# A nanobody against a YfiR family protein

The target was a YfiR family protein from Nitrospira sp.

Target sequence: MTVSAYAARPLELEIKASFLYHFTQFLQWPSSKLSDNTEPMRICLMAPDYFSDIFEQMIQGKTQGGHSFLTVRNPSPKNVQGCHLIFFDQGYSSQWSHIRQLLGTEAILTVGETDGFLHSGGMIQFFLEMQKFRFAINPEVIKARDLVVSSKLLRLAKIVTNPP

Starting nanobody, numbered sequentially along the chain: QVQLQESGGGLVQAGGSLRLSCAASGNNFSIFYGGWYRQAPGKEREFVAGIDFDDVTNYADSVKGRFTISRDNAKNTVYLQMNSLKPEDTAVYYCAVLAIDRRNPTDFLGYWGQGTQVTVSS

Modelled complex:
């Protein structure tokens, strides 16, 4: 019944953090990128501290396939190839524009929420449509980077194919 | 449409307990994410606890160890068990739900309850 702009924003942040966590659970990385040793899964956040705080709180004590998580806040472009997942908050489109050229063929899951994120080669994009929260996936780009996505995740997503 | 009905608020002495309930009603939906938020007078609404479809929970630092979020999918209800209550827990508590439309499972819709007052006296 009652919704305010302030109330909607906090819920949106926790939802995005929850989706990011579950993306780590619904995708498989190749062993060349995420080995069997004790190295953590590196989650890189191009985001304000208030979002990164929420995400870190959410993943506390949790793992992916036995790997602990390491959150990397606002990594320099030279360090992004070590990421397993990199998230670009709404206000970080210029960082995405720069960094997308540096990712090469690495198995790095890219998640963003700016308009055109998938068009520019991103893999997963959050968006709002008619007050509905949604996300879109380009499975061809994901497969091209040797990532394997679960059909369970695909059933919840808007599927986008090249060239959108 | 999904409607949320909160219950369980009230007045309690410090150290006491309350259990909040948020019952969701409607057709052809599932709760994907449920959360509790609170707003004290003169302050911004803040996150308290959340639970997602896979029962992954998270808590604000100020309530860890004292509050427990849970849900009952058969009843479409999200609960907040609040123990060891302190006067600073006094606030209006809001339930928030992200519902998935079973007929269109790419559609996630957010809903907020009207709020329930929790008052903890010293």
């Amino acid at each position: 019944m009652t919704v305010s702009a302030y109330a909607a924003r906090p819920l949106e942040l926790e939802i995005k953090a929850s989706f990011l966590y579950h993306f780590t659970q619904f995708l498989q990385w190749p062993s060349s990128k995420l080995s069997d040793n004790t190295e953590p899964m590196r989650i890189c956040l191009m985001a304000p501290d208030y979002f990164s705080d929420i995400f870190e709180q959410m993943i506390q004590g949790k793992t992916q396939g036995g790997h602990s998580f390491l959150t990397v806040r606002n990594p320099s472009p030279k360090n992004v190839q070590g990421c397993h997942l990199i998230f670009f908050d709404q206000g970080y489109s210029s960082q995405w524009s720069h960094i997308r050229q540096l990712l090469g063929t690495e198995a790095i899951l890219t998640v963003g929420e700016t308009d055109g994120f998938l068009h520019s080669g991103g893999m997963i994009q959050f968006f709002l449509e008619m007050q509905k929260f949604r996300f879109a996936i380009n499975p061809e780009v994901i497969k091209a980077r040797d990532l394997v996505v679960s059909s369970k995740l695909l059933r919840l997503a808007k599927i986008v194919t090249n060239p959108p | 449409q999904v409607q949320l009905q909160e219950s369980g608020g009230g007045l309690v002495q410090a150290g006491g307990s309350l259990r909040l309930s948020c019952a969701a009603s409607g057709n052809n939906f599932s709760i994907f994410y449920g959360g509790w938020y609170r707003q004290a007078p003169g302050k911004e609404r803040e996150f308290v606890a959340g639970i997602d479809f896979d029962d992954v929970t998270n808590y604000a630092d100020s309530v860890k160890g004292r509050f427990t979020i849970s849900r009952d999918n058969a009843k479409n209800t999200v609960y907040l068990q609040m123990n060891s209550l302190k006067p600073e827990d006094t606030a209006v508590y809001y339930c928030a739900v992200l519902a998935i439309d079973r007929r269109n499972p790419t559609d996630f819709l957010g809903y907020w309850g009207q709020g329930t007052q929790v008052t903890v006296s010293s």

All structures and binding outcomes described here came from computation, and none was measured.

## CDR3 and its neighbours

The first candidate carried T106S in CDR3. Thr106 lay against target Leu156 and Ala157 and hydrogen-bonded to target Arg134. Predicted binding was essentially unchanged, so the starting design remained the parent. Serine kept the hydrogen bonds and gave up the packing, which suggested that the threonine methyl contributed little.

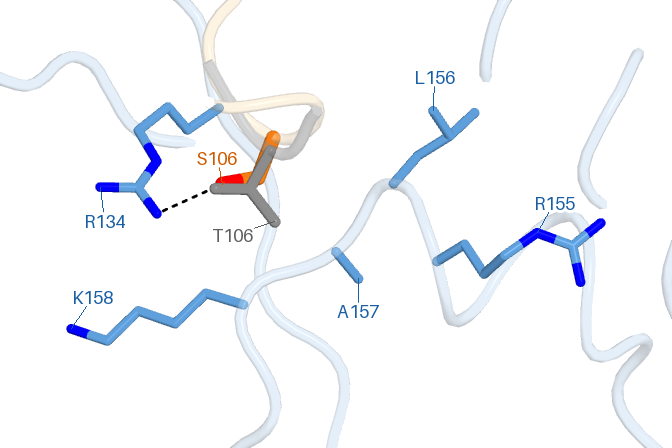
T106S beside target Arg134, Leu156 and Ala157, with the old side chain in gray, the new one in orange and target residues in blue. In every panel, a dashed line is a polar contact in that particular model; the discussion ignores those that don't recur across predictions.

The next candidate combined F32L, V56P, P105E and T106L. Phe32 rested on target Phe19, Val56 met target Tyr21 and Lys62, Pro105 grazed target Arg155 and Leu156, and Thr106 bonded to target Arg134. The set was predicted to diminish binding sharply and was dropped. The nanobody could not be placed reliably on the target, so no single mutation could be blamed.

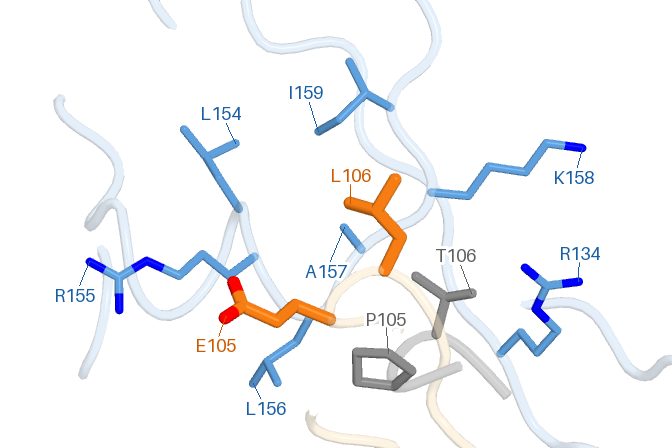
T106L and P105E near target Arg134, Arg155 and Leu156.

A96V enlarged a residue at the base of CDR3 that touched target Leu11. The modelled interface deteriorated, and alanine stayed. Valine still reached Leu11, but the binder's Tyr33 lost contact with target Glu14. A branched side chain probably crowded a spot that alanine already filled.

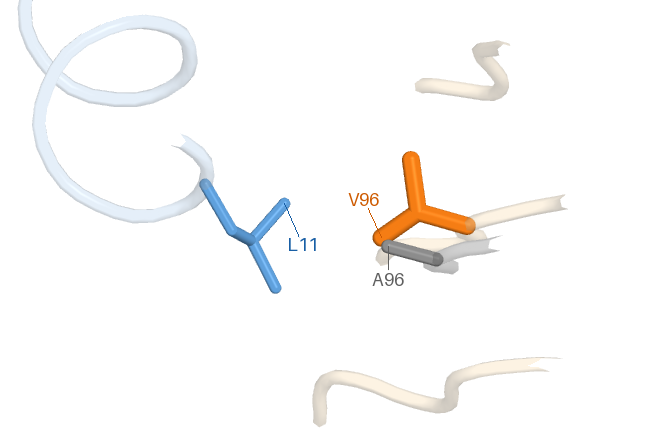
A96V next to target Leu11.

## CDR1, CDR2 and the facing helix

F32W changed the CDR1 residue that rested on target Phe19. This candidate was predicted to bind more tightly and became the parent. Tryptophan kept Phe19, extended to target His22 and hydrogen-bonded to target Ser18. The binder's Leu98 also reached Phe19, although Tyr33 and Phe53 let go of target Ile15 and Phe26, respectively. The indole likely suited this helix because it offers both a broad nonpolar face and an NH donor.

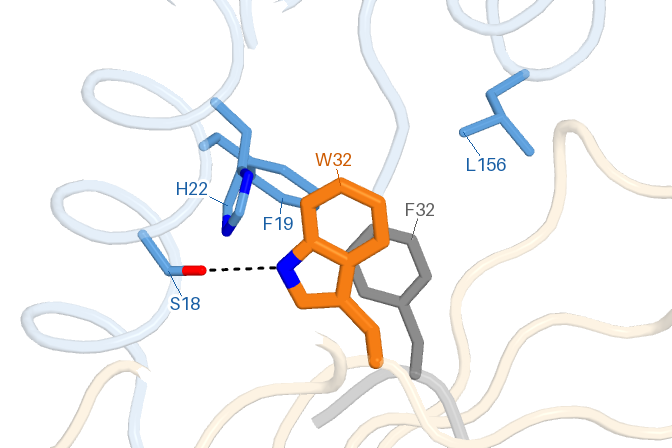
F32W with target Ser18, Phe19, His22 and Leu156.

D52T, D54T, V56P and T106H were then tried together. In CDR2, Asp52 hydrogen-bonded to target Ser18 and His22, Asp54 leaned on His22, and Val56 touched target Tyr21 and Met58. Thr106 lay against target Leu156 and Ala157. The candidate was predicted to bind far worse and was set aside. Thr52 made neither of the aspartate's hydrogen bonds, although Thr54 bonded to His22, Pro56 still touched Tyr21, and His106 bonded to the backbone of Ala157. Losing the Asp52 bonds or straining the loop with proline could have been responsible, but the effects could not be separated.

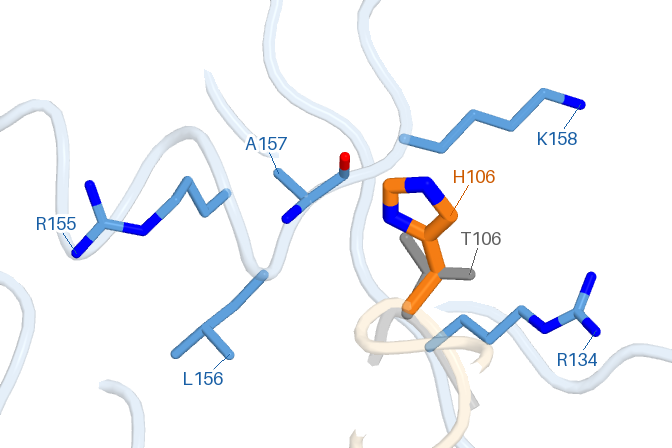
T106H near target Leu156, Ala157 and Lys158.

## CDR3 and the strand around target Phe133

L109D put a negative charge in place of a leucine that lay along target Lys132. It was predicted to destabilize the complex, and leucine was retained. Aspartate did form a salt bridge with Lys132, and the binder's Thr106 regained hydrogen bonds to target Arg134, while Leu98 slipped off target Phe19. An ion pair must repay the cost of stripping water from both charges, and this one may have been worth less than leucine's contact with the lysine's aliphatic stem.

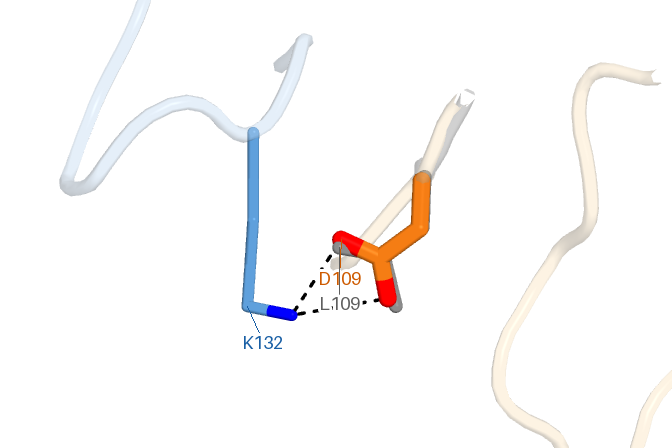
L109D beside target Lys132.

Another candidate brought together W32L, Y33S, A96F and P105F. Trp32 engaged target Ser18, Phe19 and His22, Tyr33 covered target Leu11 and Glu14, Ala96 touched Leu11, and Pro105 brushed target Arg155 and Leu156. The modelled interface deteriorated severely, and the parent stood. The nanobody docked differently, with Ser33 bonded to His22, Phe96 against Glu14 and target Met58, and neither Leu32 nor Phe105 in lasting contact. Removing the CDR1 aromatics while adding bulk at position 96 plausibly spoiled the original fit.

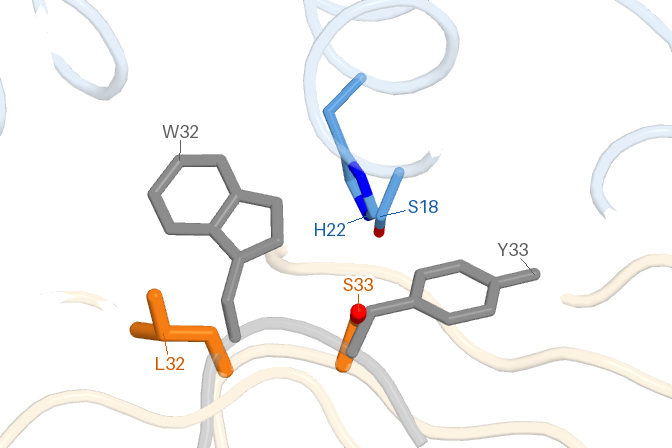
Y33S and W32L near target Ser18 and His22, with the old binder superimposed on the new pose.

F108W enlarged a ring that sat among target Phe19, Phe133, Phe135 and Leu156, on a residue whose backbone paired with that of Phe133. The model predicted weaker binding, so phenylalanine stayed. Tryptophan preserved the backbone bond but missed Phe135, and the binder's Leu98 lost Phe19. This hydrophobic pocket seemed sized for a phenyl ring, with the larger indole unable to seat as well.

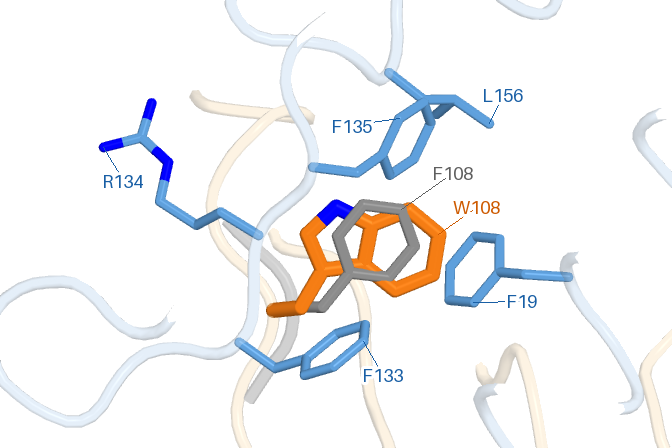
F108W among target Phe19, Phe133, Phe135 and Leu156.

## Around target His22

F53T replaced a CDR2 ring that lay against target His22. The mutation was predicted to destabilize the complex greatly and was not kept. Threonine still touched His22, so the contacts alone did not explain so large a loss. The ring may have covered the histidine more fully or supported the shape of the loop.

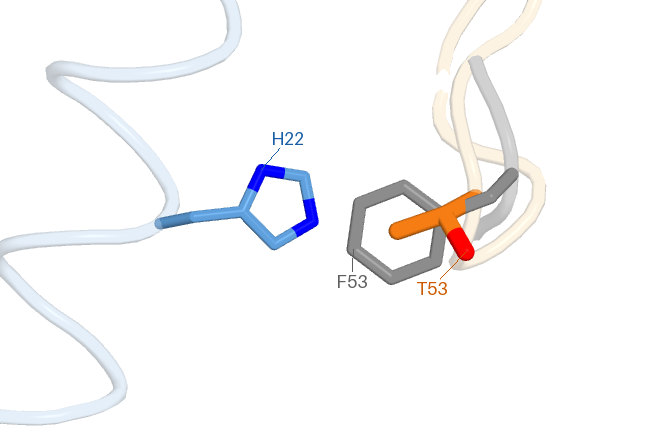
F53T next to target His22.

W32M put a flexible thioether in place of the indole that bonded to target Ser18 and covered target Phe19 and His22. This candidate was predicted to bind worse, and Trp32 remained. Methionine left all of those partners and touched only target Leu156, while the binder's Leu98 lost Phe19. Hydrophobicity alone was apparently no substitute for the indole's shape and hydrogen bond.

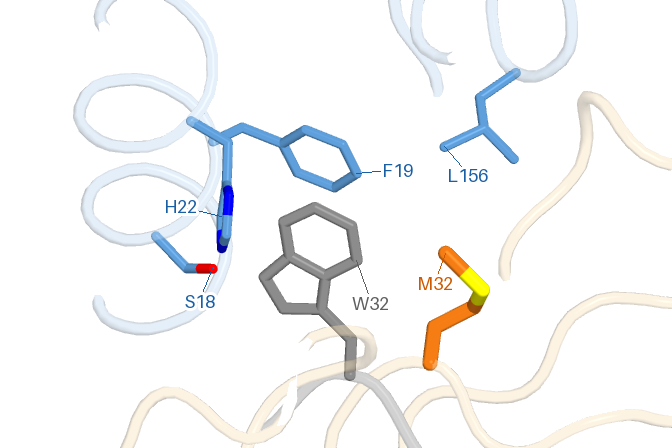
W32M with target Ser18, Phe19, His22 and Leu156.

D52E added a methylene to the acid that hydrogen-bonded to target Ser18 and His22. Predicted binding diminished, leaving the parent in place. Glutamate kept both bonds, touched target Tyr21 and gained a salt bridge to target Lys62. However, the binder's Phe53 came off His22, and its Tyr33 and Phe47 came off target Glu14. Despite new contacts elsewhere, the longer side chain probably nudged these aromatics out of position.

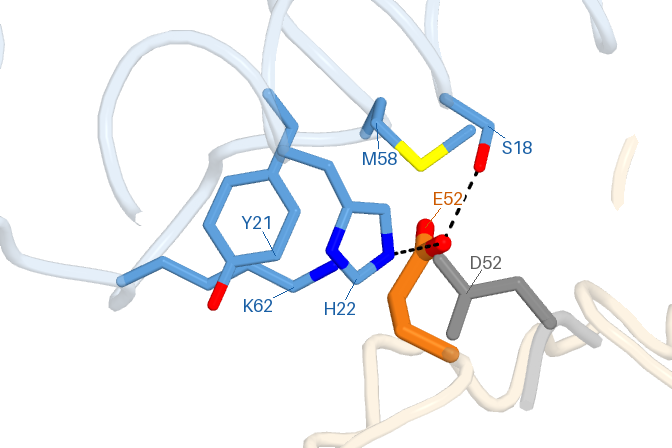
D52E with target Ser18, Tyr21, His22 and Lys62.

## The end of CDR3 and the flank of CDR2

G110A added a methyl to a CDR3 residue that had no consistent contact with the target. The modelled interface improved, and this candidate became the parent. Alanine only grazed target Leu11, and the binder's Lys64 picked up target Gln57. Those contacts hardly accounted for the gain. Replacing glycine restricts backbone freedom, which may have helped hold the loop in its bound shape.

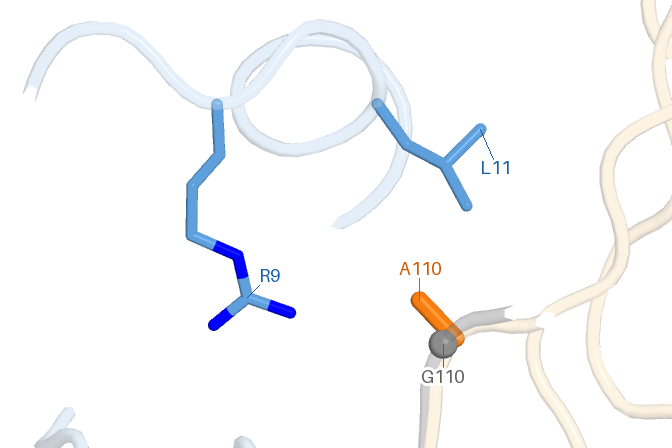
G110A near target Arg9 and Leu11.

T106S was tried on this parent, where Thr106 touched target Leu156 and Ala157. The candidate was predicted to bind about as well as before and was not adopted. Serine kept only Ala157, again suggesting that the methyl was dispensable.

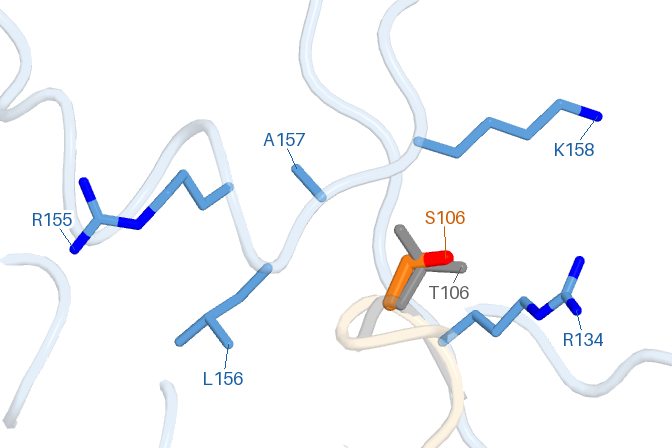
T106S near target Leu156, Ala157 and Lys158.

Y59L, L98N, P105I and F108G made up the following candidate. The backbone of Tyr59 bonded to target Gln57, Leu98 touched target Ile15 and Phe19, Pro105 skimmed target Arg155 and Leu156, and Phe108 filled the pocket beside target Phe133. The combination was predicted to bind much more weakly and was discarded. No dependable binding mode emerged. Emptying the pocket and placing a polar amide beside it was a likely cause, though neither change was tested alone.

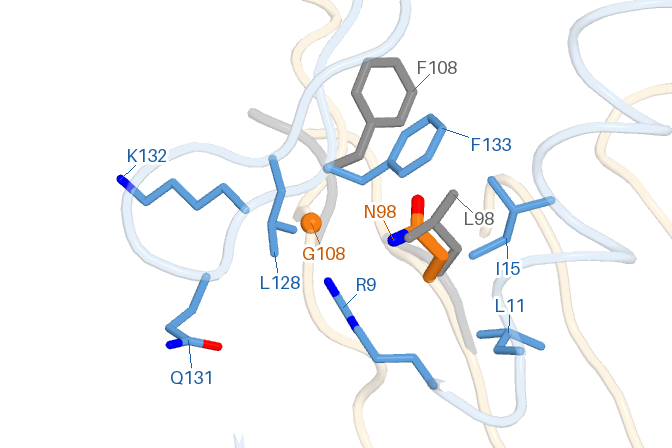
F108G and L98N near target Leu11, Ile15 and Phe133, with the variant superimposed on the earlier design's pose.

Next came V56I, N58L, T106S and L109I. Val56 touched target Tyr21, Met58 and Lys62, and Asn58 met target Gln57 and Met58. Thr106 lay against target Leu156 and Ala157, and Leu109 along target Lys132. The set was predicted to boost binding, and all four mutations passed into the new parent. Ile56 and Ile109 kept their predecessors' partners, Leu58 additionally reached target Glu14 and Ile54, and Ser106 hydrogen-bonded to target Lys158. The binder's Ala110 also formed a backbone hydrogen bond with target Gln131. More nonpolar surface over Met58 and longer backbone pairing in CDR3 could both have helped, but no mutation could be credited individually.

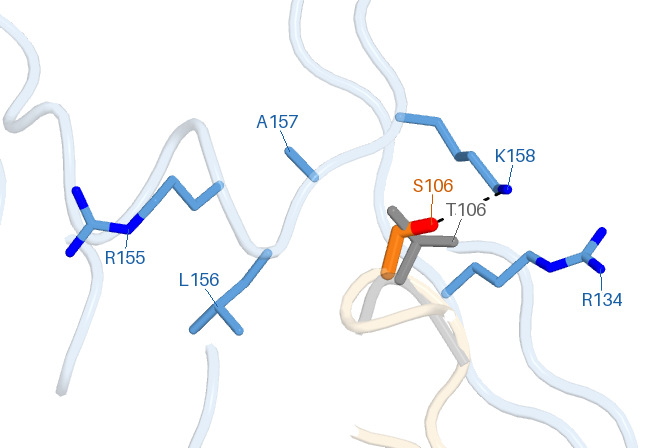
T106S with target Arg134, Ala157 and Lys158.

L98I shifted the branch point of a side chain that touched target Ile15, Phe19 and Phe133. The modelled interface held roughly steady, and leucine stayed. Isoleucine traded Phe19 for target Leu11 and kept the rest, so this hydrophobic patch appeared to accept either shape.

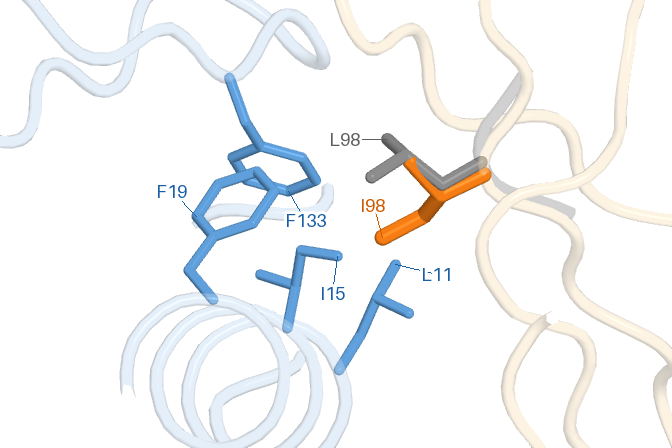
L98I among target Leu11, Ile15, Phe19 and Phe133.

A110S added a hydroxyl to the alanine that touched target Gln131 and paired with its backbone. The predicted stability of the complex hardly moved, so alanine was retained. Serine kept the pairing and added a hydrogen bond to the Gln131 backbone, but lost the packing contact. A small residue other than glycine seemed to be enough here.

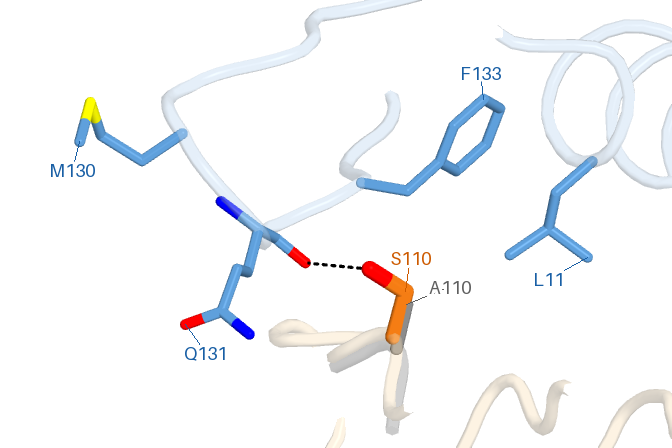
A110S near target Met130, Gln131 and Phe133.

L58V shortened the CDR2 side chain that spanned target Glu14, Ile54, Gln57 and Met58. Predicted binding was much the same, and the parent was kept. Valine touched only Gln57 and Met58, implying that leucine's extra reach mattered little.

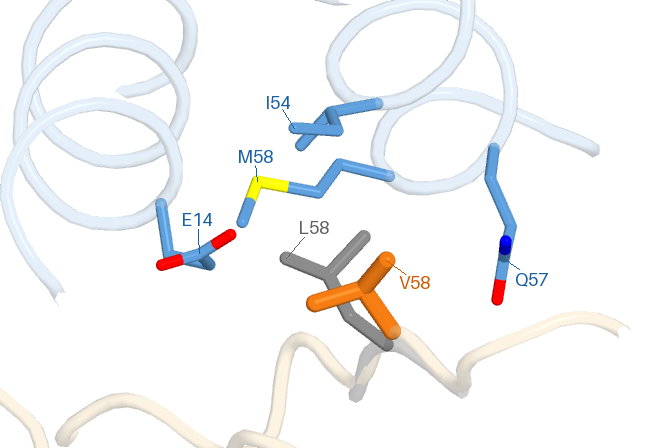
L58V with target Glu14, Ile54, Gln57 and Met58.

## What this target wants from a binder

The best design carried F32W, V56I, N58L, T106S, L109I and G110A. It was predicted to bind far more tightly than the starting nanobody, and its interface was modelled with confidence.

Final sequence: QVQLQESGGGLVQAGGSLRLSCAASGNNFSIWYGGWYRQAPGKEREFVAGIDFDDITLYADSVKGRFTISRDNAKNTVYLQMNSLKPEDTAVYYCAVLAIDRRNPSDFIAYWGQGTQVTVSS

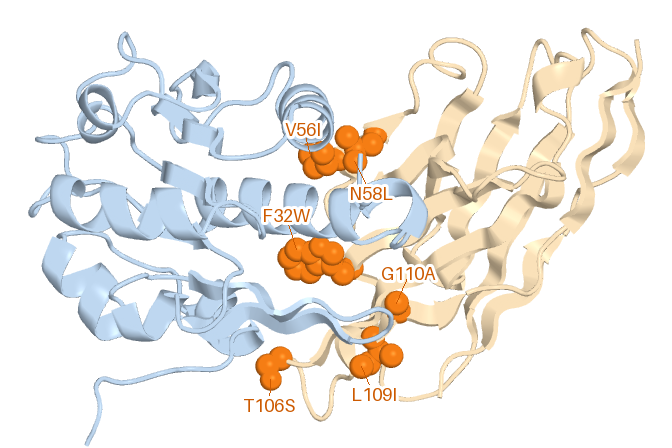
The final complex, with the target in pale blue, the binder in pale orange and the side chains that differ from the start as orange spheres.

Against the helix bearing target Ser18, Phe19 and His22, the predictions favored tryptophan at binder position 32, a short acid at 52 and phenylalanine at 53. Further along that helix, the binder's Tyr33 and Tyr37 covered target Leu11 and Glu14, and alanine at 96 was preferred to valine.

In CDR3, the predictions favored phenylalanine at 108 for the pocket formed by target Phe19, Phe133, Phe135 and Leu156, with leucine or isoleucine beside it at 98. They supported an aliphatic residue at 109, alanine or serine at 110, and serine or threonine at 106. The binder's Asp107 formed salt bridges with target Arg134 and Lys158, but was never varied. Aliphatic residues at 56 and 58 suited the surface around target Met58, although their individual benefit was not established.

The predictions argued against extra bulk at binder positions 96 and 108, against giving up the rings at 32 and 53, and against multiple mutations that stripped out central aromatics or hydrogen bonds. They also discouraged trading packing for charge pairs, since the salt bridges gained at 52 and 109 both came with weaker predicted binding.